The target was a MerR-like DNA binding protein from Burkholderiales.

Target sequence, possibly a single domain: MTTQHNTVNQDTPDRVLYRNDLSEELRVGSECIRRWMRAGKLPPPDVYVSRKTIGWRLSTLRAAGINLV

Starting nanobody, numbered sequentially along the chain: QVQLVESGGGLVQAGGSLTLSCVASGRTFSTYNMGWFRQAPGKEREFVAAILSSNGRTNYADSVKGRFTISRDDAKNTVYLQMNSLKPEETAVYYCAAYRLDDDDDDGGFERYWGQGTQVTVSS

Predicted complex (target, then binder):
């Protein structure tokens, strides 16, 4: 029996990082993430849960040259 | 509210070129950042390119750098994607995106609009 509710990428390269996840991974504050978004230093967010809950797939960040430690 | 319509897709041989266009309707096109994503059959939508409204800074996926060029013409409310040296793996539906991070509004946030997409098919 398959379910259509299990959309979260598991332990794969394409996990989702919301703004706070990215902040933790890059060791910067949330204001820095906002500033980078406004300056175009991050690719467009491609995960949209709500207007205030947005993020990136890991593959999107890596495609744009952002290698997470 | 922003509406986006892509055009310029089609069939092209590997090594060939295409130019995609995306015409936006709505006020204040010049305040939106623009981008292109693509979705190949059976895959997730992936980032291709983006261009900022404020300073025209561009950002590209590493797989397309040097071959693709994004540009915008605010007088025509249009963003372009020039694609050169196309590869069969770039066969996908290409989607235009418009996005903007709201200013100081606590209830604001992220605005994002998608077009309906244009098919690009690269034959080997």

Every structure and outcome here came from computational prediction, and none was measured in an experiment.

The first variant combined the nanobody mutations R57→G in CDR2 and F110→D in CDR3, and its predicted affinity was lower. The binder's R57 had rested against target G40 and K41, while F110 lay on target P45, Y48 and I54 and made a backbone hydrogen bond with target R51. The variant could not be placed reliably on the target. Losing either set of packing contacts could have been responsible, and the starting design remained the parent sequence.

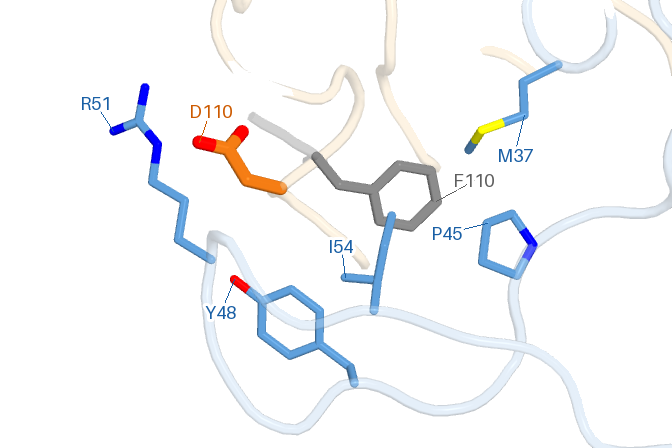
F110→D near target P45, Y48, R51 and I54, with the old side chain gray, the new one orange and target residues blue. These views use one predicted model apiece and draw its polar contacts as dashes; the description keeps to bonds found in a majority of the models.

L101→Q with F110→L, both in CDR3, left predicted affinity about the same. Q101 touched target M37 as the leucine had. L110 kept the phenylalanine's contacts and added a backbone hydrogen bond to target Y48, suggesting that an aliphatic side chain could also cover this nonpolar patch. Neither mutation was kept.

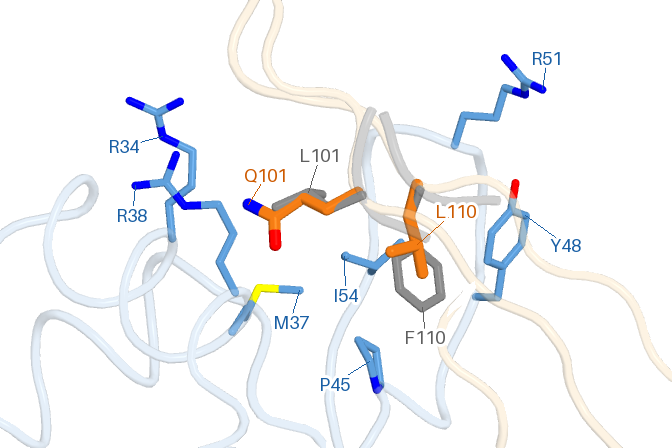
F110→L and L101→Q beside target M37, P45, Y48 and I54.

With L52→V in CDR2 and F110→Y, the nanobody was predicted to bind much more tightly. V52 still sat against target A39 and G40, and Y110 had the same partners as F110. Valine is more compact than leucine, and tyrosine adds a polar hydroxyl to the ring, but the unchanged contacts did not explain the gain or reveal which mutation supplied it. This variant became the parent sequence.

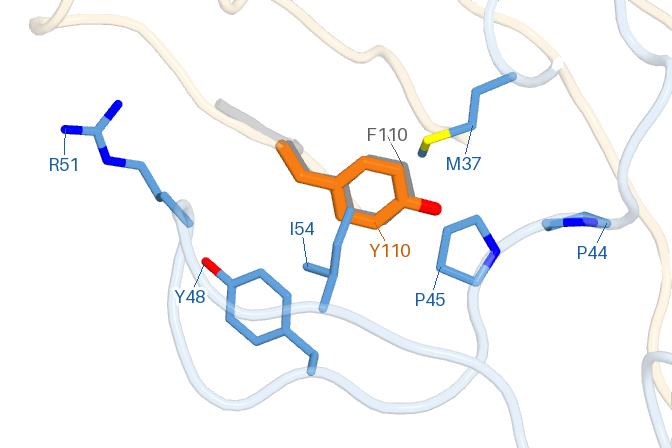
F110→Y among target M37, P45, Y48 and I54.

L101→D alone made no appreciable difference to predicted affinity. The leucine had packed against target M37, whereas the aspartate formed salt bridges with R34 and R38 on the same target helix. Meanwhile, binder D103 lost its contact with R34 and D104 its salt bridge with R38. The acidic loop may simply have exchanged one set of interactions for another, and the mutation was set aside.

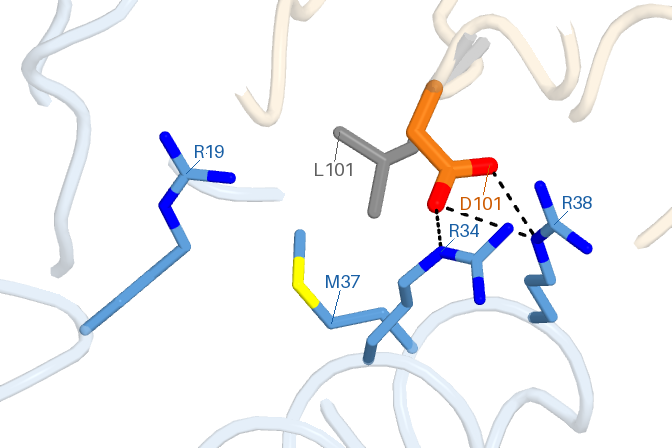
L101→D beside target R34, M37 and R38.

Predicted affinity increased with R112→M, near the end of CDR3. The arginine had lain against target Y48; the methionine settled on target P45 and D46, and binder Y99 gained a contact with P45 too. A flexible, uncharged side chain probably suited this proline-rich stretch better, and it also removed a positive charge facing a basic target. M112 was carried forward.

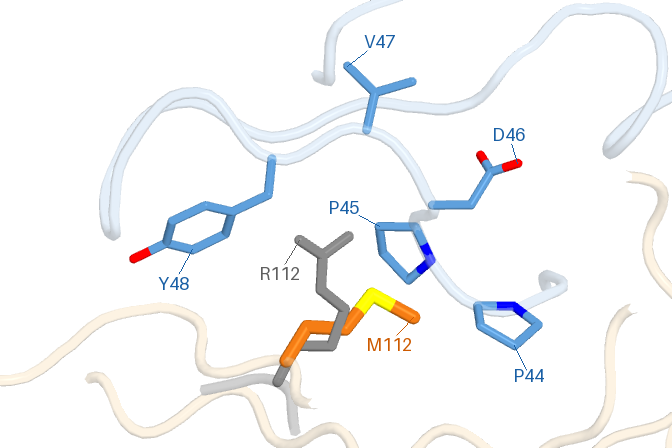
R112→M near target P45, D46 and Y48.

The CDR3 pair Y99→R and L101→W was predicted to bind far more weakly. Y99 had covered target P44 and P45, and L101 had touched target M37, but the variant had no dependable modelled placement. A charge against the prolines or extra bulk beside the helix might each have disrupted the fit. Both mutations were discarded.

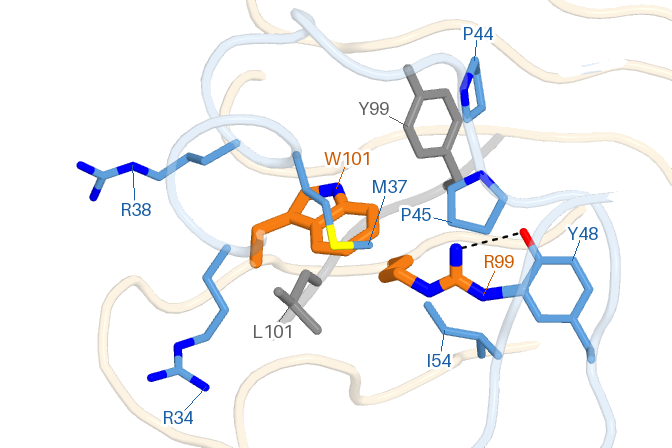
Y99→R and L101→W near target M37, R38, P44 and P45.

Y99→F together with Y110→D also gave a much lower predicted affinity. F99 held on to target P45 but lost P44. D110 gained a salt bridge with target R19 and still contacted R51 and I54, yet gave up the tyrosine's packing on P45 and Y48 and its hydrogen bond to the P45 backbone. The new charge pair apparently could not make up for the reduced coverage, although the two mutations were not separated. The parent sequence stood.

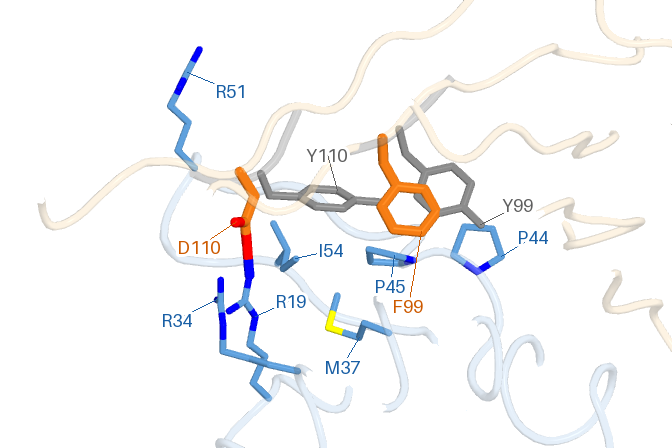
Y110→D and Y99→F near target R19, P44, P45 and I54.

When L101→D was paired with D103→A, predicted affinity rose. D101 traded packing on target M37 for a salt bridge with target R38. A103 made no lasting contact, although the aspartate it replaced had bridged to target R34 and R38, and binder D105 picked up a salt bridge with target R51. Since L101→D had been neutral in an earlier background, one possible reading was that the crowded run of aspartates worked better with its charge relocated than with another added. Both mutations entered the parent sequence.

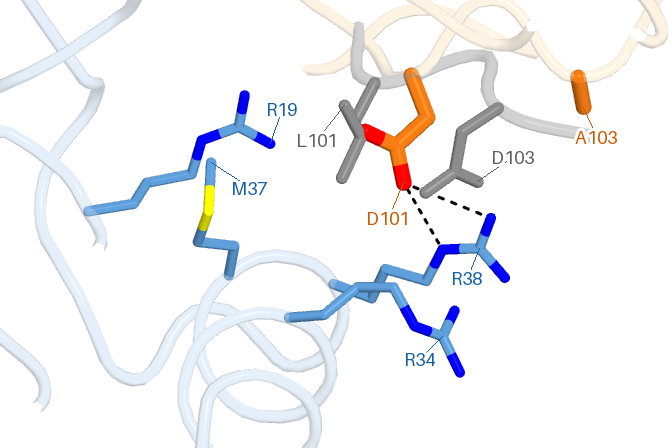
L101→D and D103→A beside target R34, M37 and R38.

S54→E in CDR2 and G109→P in CDR3 left predicted affinity essentially unchanged. The serine had hydrogen-bonded to the backbone of target R38, which the glutamate only grazed. P109 packed against target R51 and K52, where glycine had made little contact. However, binder D105 lost its salt bridge with R51, and D106 approached the similarly charged target E31. Gains and losses may have cancelled, and the pair was not adopted.

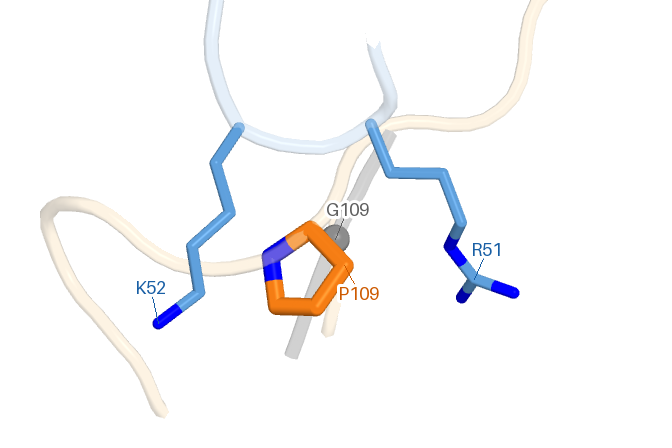
G109→P beside target R51 and K52.

On its own, G109→P was predicted to bind more weakly and was not kept. The proline reached target R51 but not K52, and two salt bridges disappeared: binder D105 with target R51, and binder E44 with target R57. Proline restricts a backbone that glycine leaves free, which may have hindered the loop in this setting. The comparison implied that S54→E had offset this cost in the previous variant.

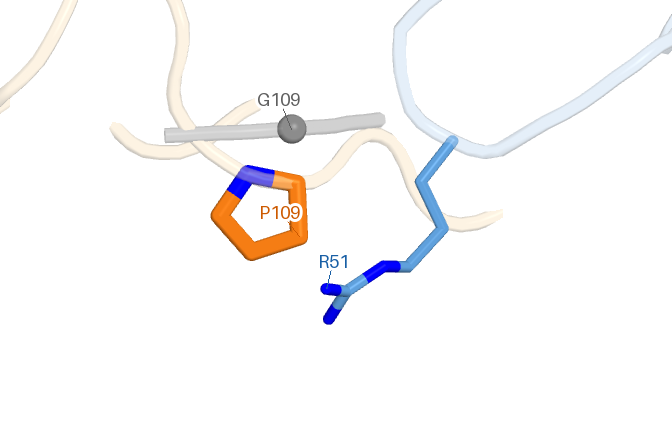
G109→P against target R51.

A variant carrying S54→E, A103→D and G109→P had about the same predicted affinity as the parent sequence, which stayed in place. E54 and the restored D103 each only brushed target R38, while P109 again lay against target R51 and K52. The outcome matched that of S54→E and G109→P without the aspartate, so the identity of residue 103 seemed to matter little in this background.

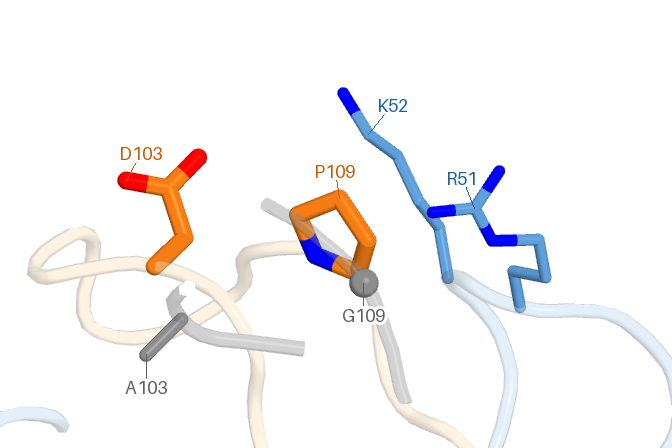
G109→P and A103→D, shown with target R51 and K52.

Predicted affinity decreased with N55→T in CDR2 and Y110→M. Residue 55 stayed at the fringe of target A39. M110 reproduced the tyrosine's packing on target M37, P45 and I54 and its backbone hydrogen bonds with Y48 and R51. A flat, rigid ring might have filled the site better, but the contacts gave no explanation and the threonine could not be ruled out. Both mutations were dropped.

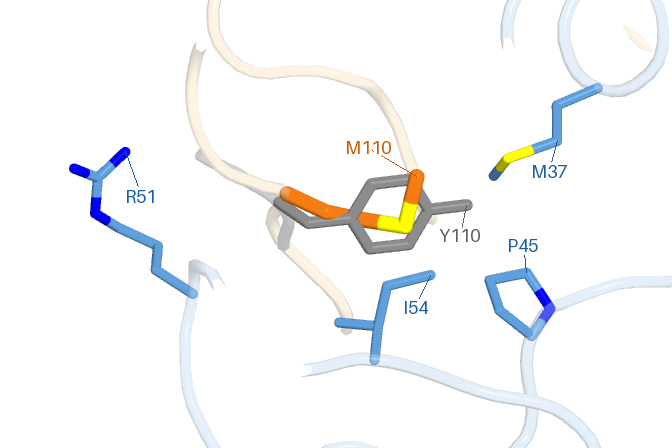
Y110→M among target M37, P45, R51 and I54.

The single mutation D101→W lowered predicted affinity. Tryptophan spread across target M37, R38 and P45, but the salt bridge with R38 was gone. Binder Y110 also lost its contact with M37, and D105 its bridge to target R51. The added nonpolar surface seemingly did not repay the lost charge pairing, so D101 stayed.

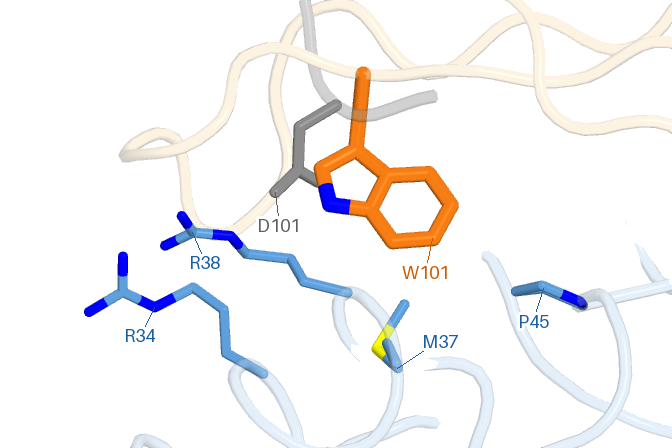
D101→W near target R34, M37, R38 and P45.

Combining S54→N and N59→Q in CDR2 with D105→W in CDR3 produced no real shift in predicted affinity. N54 lost the serine's hydrogen bond to target R38, and Q59 packed on target L42 and P43, which the asparagine had only skimmed. W105 found no stable partner in place of the salt bridge with target R51. That bridge was either dispensable or balanced by the other changes, and none of the three was retained.

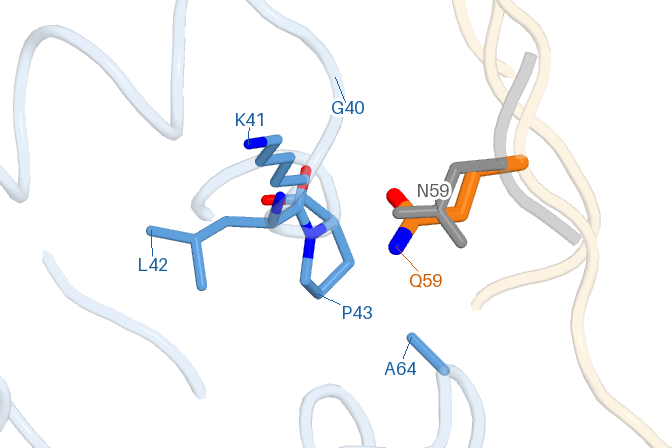
N59→Q beside target G40, K41, L42 and P43.

With D101→V, the nanobody was predicted to bind much more weakly. Valine touched target M37 but could not pair with R38, and binder M112 lost its packing on target Y48. Both a large and a small nonpolar residue had now fallen short of aspartate here. Leucine had matched it earlier, when D103 was still present, so the charge at 101 may have become important once that neighbour was gone. The parent sequence kept D101.

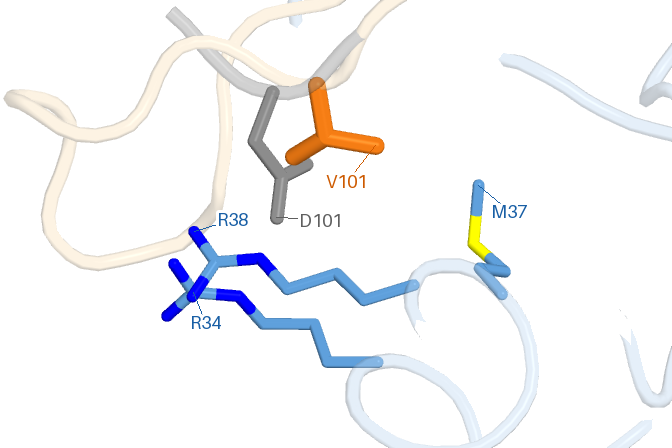
D101→V beside target R34, M37 and R38.

Predicted affinity was higher for the combination of S54→E, D102→I and G109→P. This time E54 formed a salt bridge with target R38, P109 packed on target R51 and K52, and binder D104 gained a bridge to target R34. I102 made only slight contact with R51, to which the aspartate had bridged. The other two mutations together had been neutral on the same parent sequence, so D102→I made the difference in their company. It probably acted indirectly, perhaps by easing repulsion within the acidic loop. All three were carried forward.

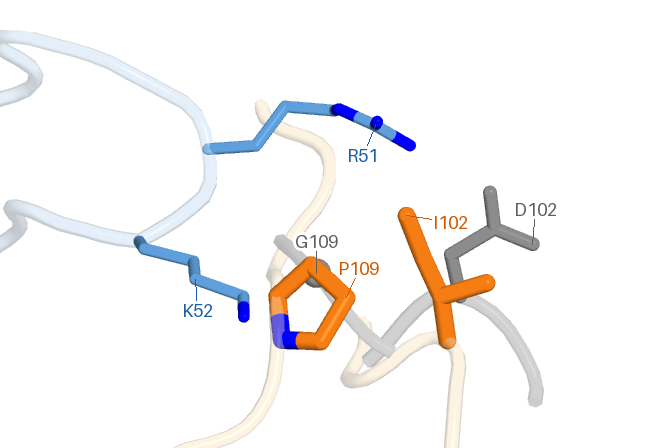
G109→P and D102→I near target R51 and K52.

N33→W in CDR1 with E54→Q caused a large drop in predicted affinity. The asparagine had lain at the edge of target M37, and the tryptophan packed on target P44. Neutral Q54 lost the salt bridge with target R38, while binder V52 came away from target A39 and P109 from target K52. The missing charge, the bulky ring or both may have unsettled the interface, and neither mutation was kept.

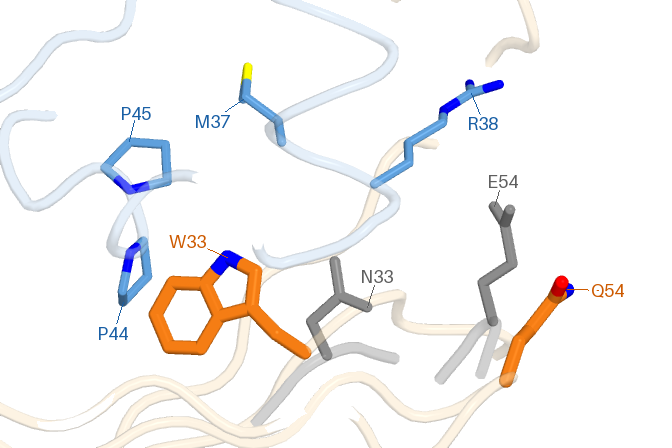
N33→W and E54→Q near target M37, R38, P44 and P45.

The best design overall carried L52→V, S54→E, L101→D, D102→I, D103→A, G109→P, F110→Y and R112→M. It had a confidently modelled interface and was predicted to bind far more tightly than the starting nanobody.

Final sequence: QVQLVESGGGLVQAGGSLTLSCVASGRTFSTYNMGWFRQAPGKEREFVAAIVSENGRTNYADSVKGRFTISRDDAKNTVYLQMNSLKPEETAVYYCAAYRDIADDDDGPYEMYWGQGTQVTVSS

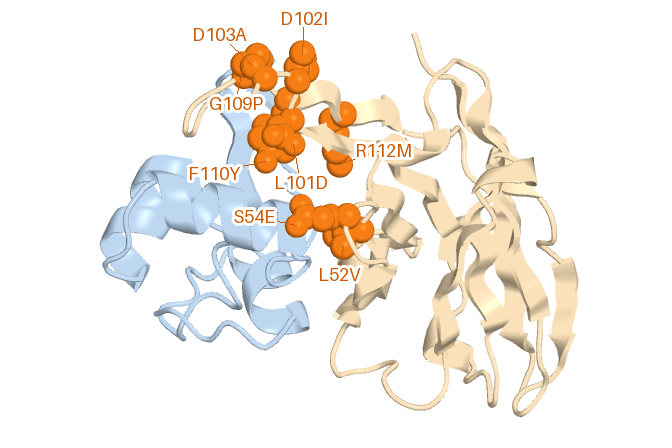
The final complex, with the target pale blue, the binder pale orange and side chains that differ from the start as orange spheres.

Overall, the predictions favored uncharged, mostly aromatic coverage of the target's proline stretch and nearby nonpolar residues. Binder F37, F47, A50 and Y99 packed around target P43 to D46, though of these only Y99 was varied. Y110 covered target M37 and I54 and made backbone hydrogen bonds with Y48 and R51, while methionine was preferred to arginine at binder position 112. In CDR2, compact V52 and the original R57 lay along target A39 to K41.

Against target R34 and R38, the predictions favored well-placed acidic side chains, with D101 best supported and E54 and D104 also forming salt bridges. More negative charge was not always better, since the best design had nonpolar residues at binder positions 102 and 103. The predictions argued against valine or tryptophan in place of D101, and against proline at 109 without its accompanying mutations. They also disfavored variants with a charge at 99 or 110, methionine at 110, or tryptophan at 33 with a neutral residue 54, although each of those was seen only in combination.